# Nanobody design review: UPF0235 protein E3J70_07340

The target is UPF0235 protein E3J70_07340, from Candidatus Heimdallarchaeota archaeon.

Target sequence: MVLRDTISESENNVVLQLQVKPNSKKQEIIVDSFDKKITVFVKAQPDKGKANKELLKFMAKILEKTTSDISIVAGQTSRDKTIIVRNDSKQNVERKILEFERQ

Starting nanobody, numbered sequentially along the chain: QVQLVESGGGLVQAGGSLRLSCAASGFTFSNLIYRWYRQAPGKEREWVAAIEVAYDSTYYADSVKGRFTISRDNAKNTVYLQMNSLKPEDTAVYYCNVGELDDGVIDPEYWGQGTQVTVSA

The two are predicted to dock like this:
Amino acid sequence: MVLRDTISESENNVVLQLQVKPNSKKQEIIVDSFDKKITVFVKAQPDKGKANKELLKFMAKILEKTTSDISIVAGQTSRDKTIIVRNDSKQNVERKILEFERQ
Amino acid sequence: QVQLVESGGGLVQAGGSLRLSCAASGFTFSNLIYRWYRQAPGKEREWVAAIEVAYDSTYYADSVKGRFTISRDNAKNTVYLQMNSLKPEDTAVYYCNVGELDDGVIDPEYWGQGTQVTVSA
């Protein structure tokens, strides 16, 4: 059984579960609404330092935040990552992700 | 040398409680994040909870939210996981992890050896 809590709240912060695909031709974000899975494609090689930095910058762009508003709290060496978005709501984060994906 | 030692695991009946401890030593870092992970037999290790020391902010996986509490004691350099309303599916080896948070990325990371938690029906 797969847990389906891709976006949740903790106090005034949002917890996101992401799959990250490095070494891609372009940056993309794809939402599977049925399974509530979010996949983020980044260009950087799987060198986790570079891919993680690119991931944070791309997520900050999508969410209209700065990189200091976002942290990877789990999965630093894994493609399955947990990130925190500070001072936001589940509804606003989900809306911005879906709006960006449709562009 | 950075060392992490977990303790407090054991056998408990469903509905019961346990408190895990993670004693840390050898740190000189100021911007730390502590995390608990767990791994059940035949399953991938999964994140459970985190605490950012600088902000005293806590975060939980949805499967444990409302039942588990992560906390710390700065004087003892120890992080705790209070586990209430335990379920058989909480059965796993629990690992403590710590690292320095640098611009949203954690590096280096240090792991404990783990402590077994078994929840009987």
């Amino acid at each position: 059984m797969v847990l389906r809590d891709t976006i949740s709240e903790s106090e005034n912060n949002v917890v996101l579960q992401l799959q990250v695909k490095p070494n891609s031709k372009k940056q993309e974000i794809i939402v599977d609404s049925f399974d509530k899975k979010i996949t983020v494609f980044v260009k950087a090689q799987p060198d986790k330092g570079k891919a993680n930095k690119e991931l944070l910058k791309f997520m900050a762009k999508i969410l209209e935040k700065t990189t200091s508003d976002i942290s990877i709290v789990a999965g630093q060496t894994s493609r399955d990552k947990t990130i925190i978005v500070r001072n936001d709501s589940k509804q606003n984060v989900e809306r911005k992700i879906l709006e960006f994906e449709r562009q | 040398q950075v060392q992490l030692v977990e303790s407090g695991g054991g056998l408990v009946q469903a509905g019961g409680s346990l408190r895990l401890s993670c004693a840390a030593s050898g740190f000189t870092f100021s911007n730390l994040i502590y995390r608990w992970y767990r791994q059940a037999p035949g399953k991938e290790r999964e994140w459970v909870a985190a605490i950012e020391v600088a902000y005293d902010s806590t975060y939980y996986a949805d499967s444990v939210k409302g039942r588990f509490t992560i906390s710390r004691d700065n004087a003892k350099n120890t992080v705790y996981l209070q586990m209430n309303s335990l379920k058989p599916e909480d059965t796993a080896v629990y690992y403590c992890n710590v690292g320095e948070l640098d611009d949203g990325v954690i590096d280096p990371e240090y792991w404990g050896q783990g402590t077994q938690v078994t929840v009987s029906a």

All structures and outcomes here are computed, with nothing measured in a lab.

## CDR2 and CDR3 along the target's strands

The first candidate makes two mutations in the nanobody's CDR3, L101→F and I106→L. L101 grazes target S71, I72 and R86, while I106 rests against target Q76. The pair is predicted to weaken binding, so the starting design remains the incumbent. No reliable pose emerges. Both positions stay hydrophobic, so shape may matter at one or both.

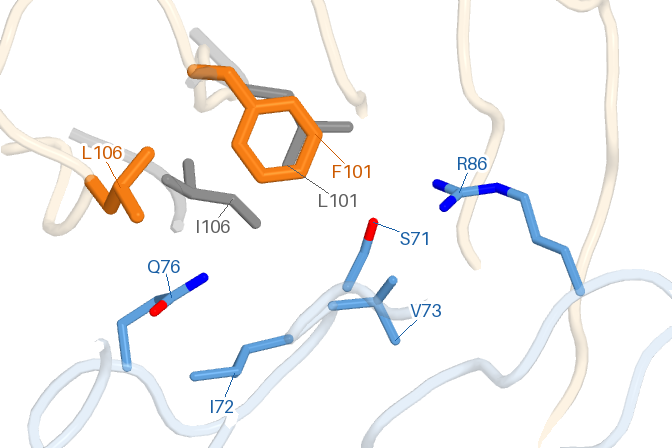
L101→F and I106→L laid onto the earlier pose near target S71, I72 and Q76, with old side chains gray, new ones orange and target residues blue. Throughout, dashed lines are the polar contacts of just the one model drawn; the text goes by what most predictions agree on, which may be fewer bonds.

Next come I33→F, Y59→L, G104→W and E109→L. In CDR1, I33 lies against target V73, and in CDR2, Y59 covers target N13 and I84. G104 forms a backbone-to-backbone hydrogen bond with target I72, while E109 brushes target Q76. This is a much poorer predicted binder, with no dependable placement. Tryptophan could crowd the backbone pairing, but any of the four may contribute.

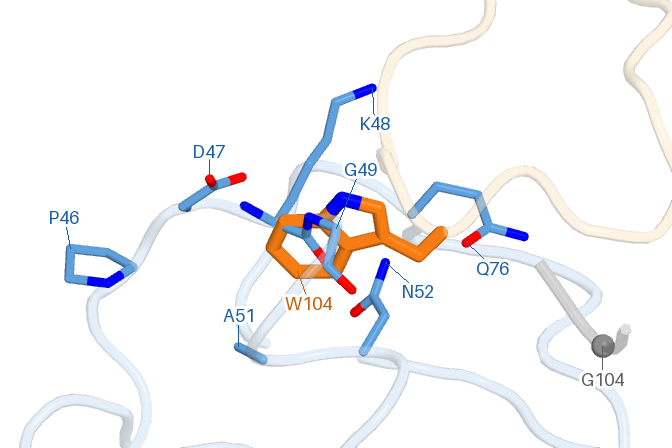
G104→W laid onto the earlier pose, with target K48, N52 and Q76.

Y59→R replaces the ring over target N13 and I84, and D102→Y changes a CDR3 residue with no lasting contact. Together they are predicted to impair binding severely, and the complex becomes uncertain. Arginine may be a poor substitute for a flat ring over isoleucine, though its effect is not isolated.

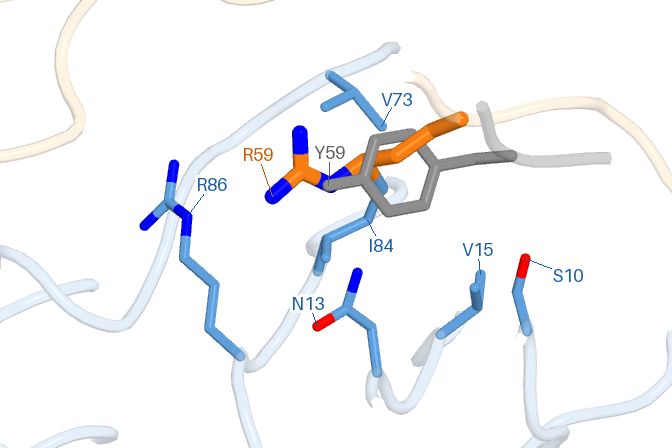
Y59→R near target N13, I84 and R86.

E52→D shortens the CDR2 side chain that forms a salt bridge with target R86. The mutation is predicted to be harmless but brings no clear gain, and the incumbent keeps E52. Aspartate holds the bridge, which suggests some tolerance in reach. Nanobody Y37 gains a hydrogen bond to the target V73 backbone and Y55 settles against target R86, while I33 loses its packing on V73.

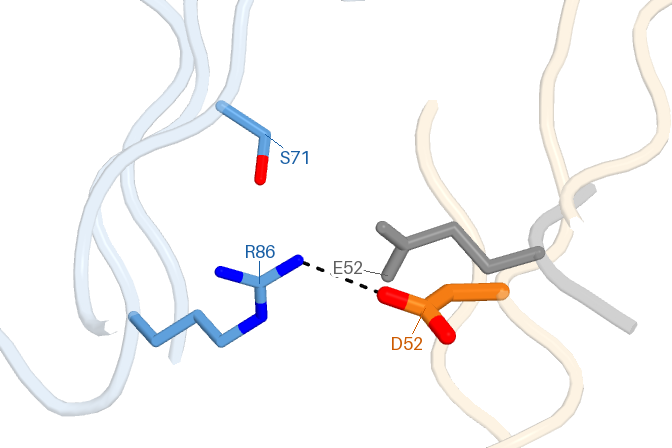
E52→D beside target S71 and R86.

Another candidate combines Y59→F, L101→Y, G104→V and D107→N. Y59 sits on target N13 and I84, L101 skims target S71, I72 and R86, G104 pairs with target I72, and D107 has no regular partner. Predicted binding is far weaker, and no trustworthy pose is found. The mild-looking phenylalanine cannot be judged separately from the bulk added to CDR3.

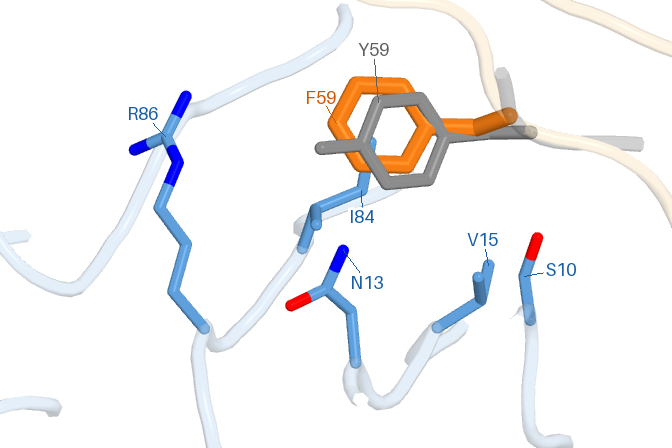
Y59→F near target N13, V15 and I84.

R35→K alters the CDR1 residue that hydrogen-bonds to the target V73 backbone. With it come L101→R, D103→T and G104→L, replacing slight contacts with target S71, I72 and R86, slight contacts with target L56 and T67, and the residue paired with I72, respectively. The set is predicted to be very harmful, leaving the binding mode unresolved. Lysine offers fewer hydrogen-bond donors than arginine, and R101 could repel target R86, but neither idea is tested alone.

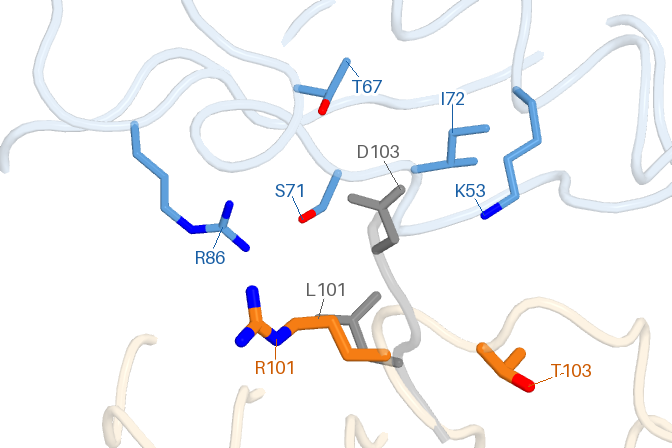
L101→R and D103→T laid onto the earlier pose, near target T67, S71 and R86.

E52→V, on its own, puts a small hydrophobic side chain in place of the salt-bridge partner of target R86. The result is a poorer predicted binder without a reliable pose. Since aspartate is tolerated and valine is not, the negative charge is probably what this position supplies.

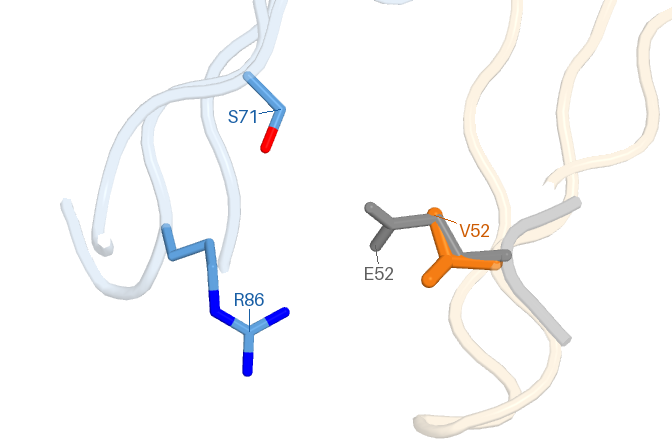
E52→V with target S71 and R86.

R35→K, E52→A, G104→N and V105→F arrive together. The first three positions bond to the target V73 backbone, R86 and the I72 backbone, respectively, while V105 only just reaches target N52, L56 and Q76. The combination is predicted to weaken binding sharply and gives no convincing complex. Disturbing three polar links at once is a plausible cause, and leaves the effect of F105 unknown.

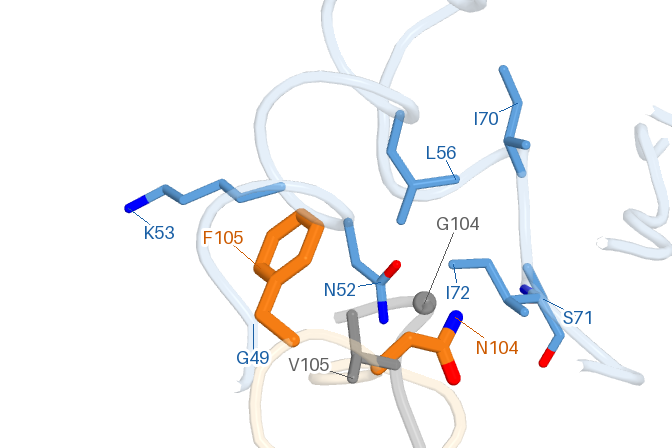
G104→N and V105→F near target N52, K53, L56 and I72.

## CDR3 between the target's helix and strand

V105→I adds one carbon to the side chain that lightly touches target N52, L56 and Q76. It is predicted to improve binding, and this candidate becomes the incumbent. I105 now packs against N52 and L56 on the target's helix. The extra reach probably fills a gap while keeping valine's branched shape.

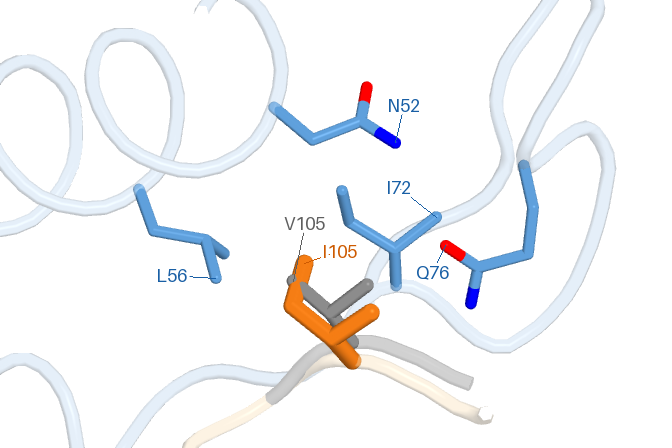
V105→I with target N52, L56, I72 and Q76.

I106→P and P108→E follow. In this incumbent, I106 makes only glancing contact with target I72, V73 and Q76, and P108 makes no consistent contact. The pair yields a better predicted binder, and both mutations are carried forward. P106 nestles against target I72, while E108 stays free. Nanobody R35 gains packing on target A74 and Y37 a hydrogen bond to the target G75 backbone, although framework E44 approaches the like-charged target D80. Moving the proline may set the loop in a suitable shape, but the two contributions cannot be separated.

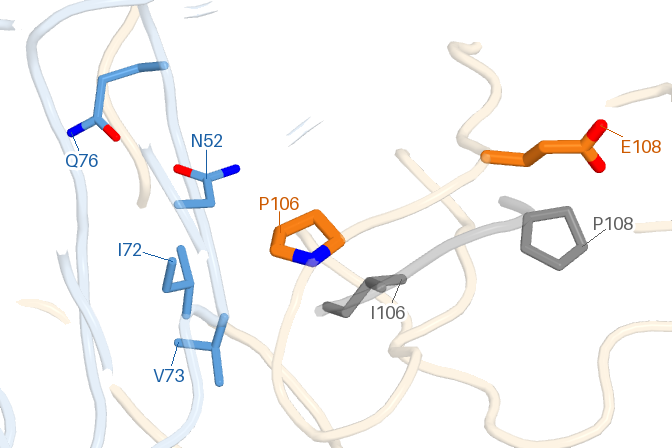
I106→P and P108→E with target I72, V73 and Q76.

## The CDR3 backbone and CDR2 side chains

Y55→L replaces a CDR2 ring lying against target R86, and G104→R replaces the glycine paired with target I72. They are predicted to impair binding greatly. The nanobody shifts, and neither new residue finds a steady partner. I105 loses target K53 and L56, and P106 loses target I72, suggesting that this stretch of CDR3 engages as a unit.

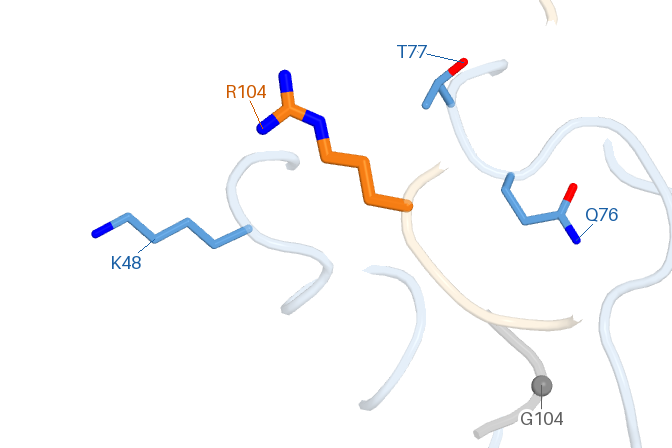
G104→R with the old binder laid onto the new pose, near target K48, Q76 and T77.

The next candidate pairs Y59→L with G104→D. Y59 now spans target N13, V73 and I84, and G104 still bonds to target I72. Binding is predicted to weaken drastically, with no credible pose. Leucine may cover less of the strand surface, and aspartate may obstruct the backbone pairing.

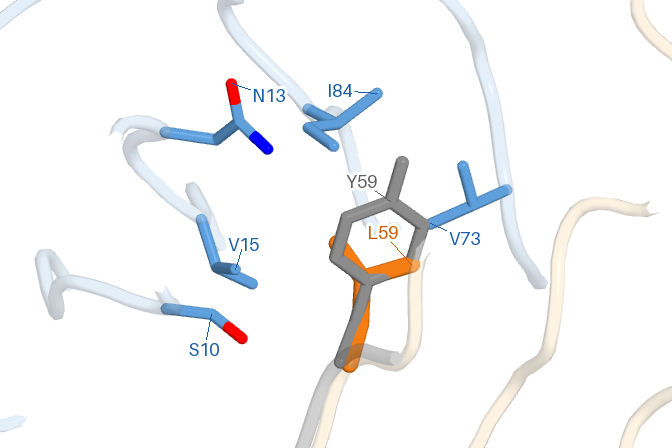
Y59→L near target N13, V73 and I84.

G104→T changes only the residue hydrogen-bonded to the target I72 backbone. It is predicted to be very harmful. That bond disappears, and T104 lies against target K53 instead. I105 leaves target K53 and L56, and P106 trades target I72 for K48. Even a modest side chain seems to displace the loop.

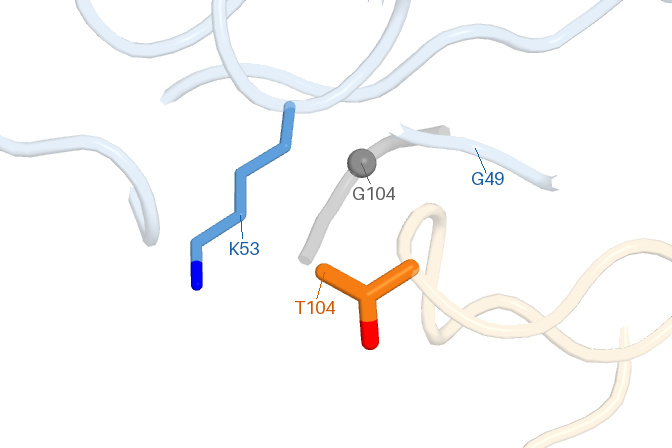
G104→T with the old binder laid onto the new pose, beside target G49 and K53.

G104→L tries a larger, nonpolar residue at the same link to target I72. This too is a far poorer predicted binder, and its placement is uncertain. With both threonine and leucine disfavored alone, the likely requirement is glycine itself, for its small size or the backbone angles it permits.

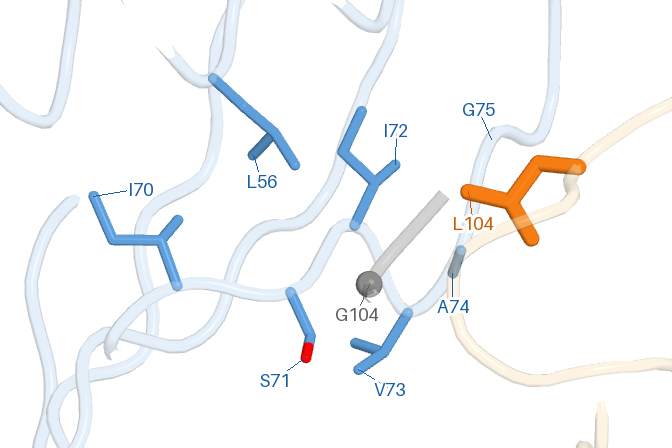
G104→L laid onto the earlier pose, near target L56, S71 and I72.

E52→R and Y55→R change two partners of target R86. They come with Y59→F, over target N13, V73 and I84, and P106→Q, against target I72. The four are predicted to impair binding heavily, and no firm pose results. Two new positive charges near R86 could turn attraction into repulsion, though the other mutations may add to the loss.

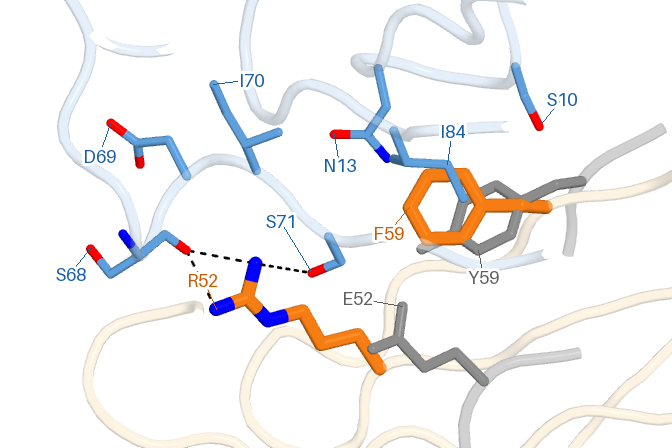
Y59→F and E52→R near target N13, S71 and I84.

E52→D returns with S57→P, G104→R and I105→N. E52 bridges to target R86, S57 brushes target E11 and N13, G104 pairs with target I72, and I105 packs on target N52, K53 and L56. This candidate is a much poorer predicted binder, with its position unresolved. Aspartate was tolerated alone, so suspicion falls on the rest, especially the lost glycine and the polar residue facing L56.

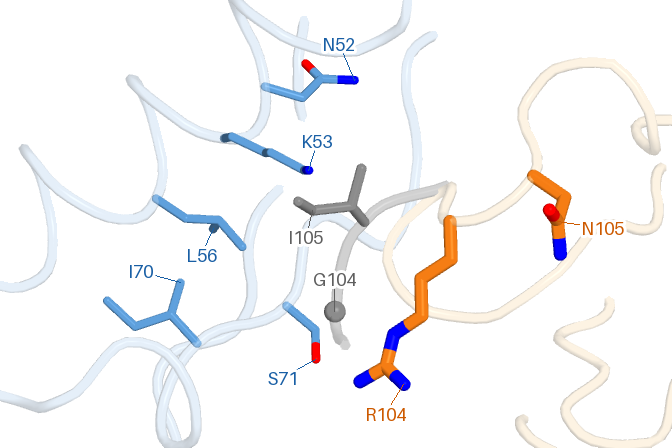
I105→N and G104→R laid onto the earlier pose, near target N52, K53 and L56.

## CDR1 and the flanks of CDR3

F29→S in CDR1 and E100→Y in CDR3 alter residues that make no sustained contact with the target. The pair is predicted to weaken binding greatly. The pose moves: the Y100 backbone and R35 hydrogen-bond to target Q76, and E109 engages target T77, while S29 stays free. D62 leaves the like-charged target D5, but G104 loses its bond to target I72. An indirect change in loop shape may be responsible.

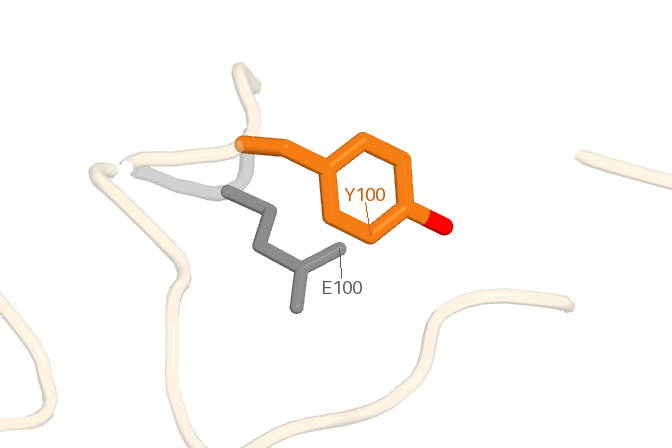
Close-up of E100→Y, with no target residue near enough to be drawn.

F29→S and E100→Y are then tried with L101→M and D107→V. Of the four old residues, only L101 contacts the target, lightly, at S71 and I72. This set is predicted to be helpful, and all four mutations enter the incumbent. M101 keeps the light contact, and the other three have no steady partners. Elsewhere, R35 hydrogen-bonds to target Q76, W47 packs on target V73, and Y55 bonds to the target S68 backbone. The R35 packing on target A74 and the Y37 bond to target G75 are lost, as is the close approach of E44 to target D80. Adding M101 and V107 reverses the preceding result, perhaps through loop shape, since their own contacts do not explain it.

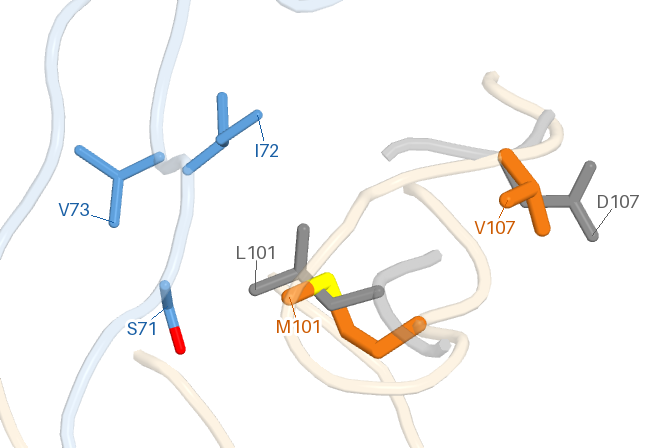
L101→M and D107→V near target S71, I72 and V73.

M101→I puts a branched side chain where methionine skims target S71 and I72. The mutation is predicted to impair binding, so M101 stays. I101 touches the same residues just as lightly, but nanobody Y55 loses its hydrogen bond to target R86. Methionine's flexibility may help the neighboring side chains settle.

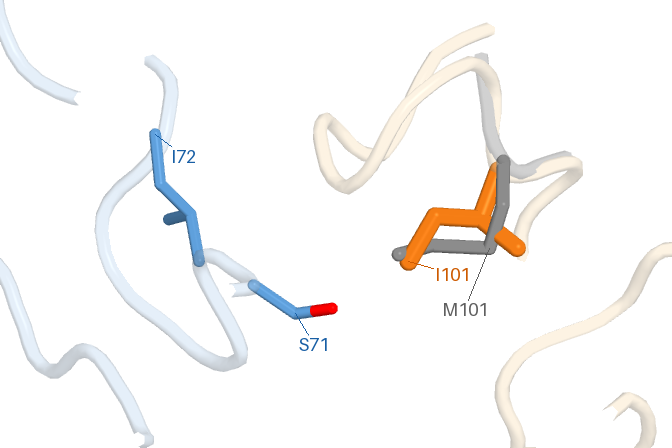
M101→I beside target S71 and I72.

## The interface as a whole

The best design carries F29→S, E100→Y, L101→M, V105→I, I106→P, D107→V and P108→E. It is a far better predicted binder than the start, and its interface is modelled with confidence.

Final sequence: QVQLVESGGGLVQAGGSLRLSCAASGFTSSNLIYRWYRQAPGKEREWVAAIEVAYDSTYYADSVKGRFTISRDNAKNTVYLQMNSLKPEDTAVYYCNVGYMDDGIPVEEYWGQGTQVTVSA

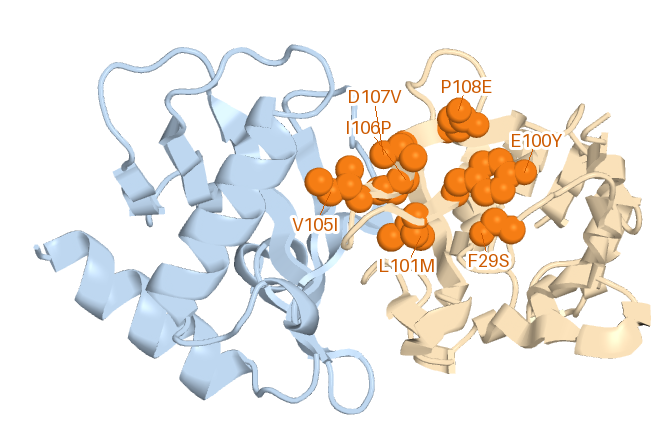
The final complex, with the target pale blue, the nanobody pale orange and side chains that differ from the start as orange spheres.

The predictions favor a binder that hydrogen-bonds to the backbone of the target strand at I72 and V73, here through G104 and R35. Glycine at 104 is the clearest preference, as every candidate replacing it fares far worse. Beside it, isoleucine at 105 suits target N52, K53 and L56, and P106 fits against target I72 and Q76, though proline is supported only together with E108.

Target R86 favors an acid at nanobody position 52, with Y55 alongside providing packing and a hydrogen bond. Nanobody I33, W47 and Y59 supply hydrophobic and aromatic cover for target V15, V73, A74 and I84, though none is tested alone. Polar links from T58 to target S10, K65 to target E9, and R35 and E109 to target Q76 complete the site. Nanobody D62 remains near the like-charged target D5, an untested opening.

The predictions argue against any side chain at 104, removing the acid at 52, swapping methionine for isoleucine at 101, and adopting S29 and Y100 without the accompanying M101 and V107.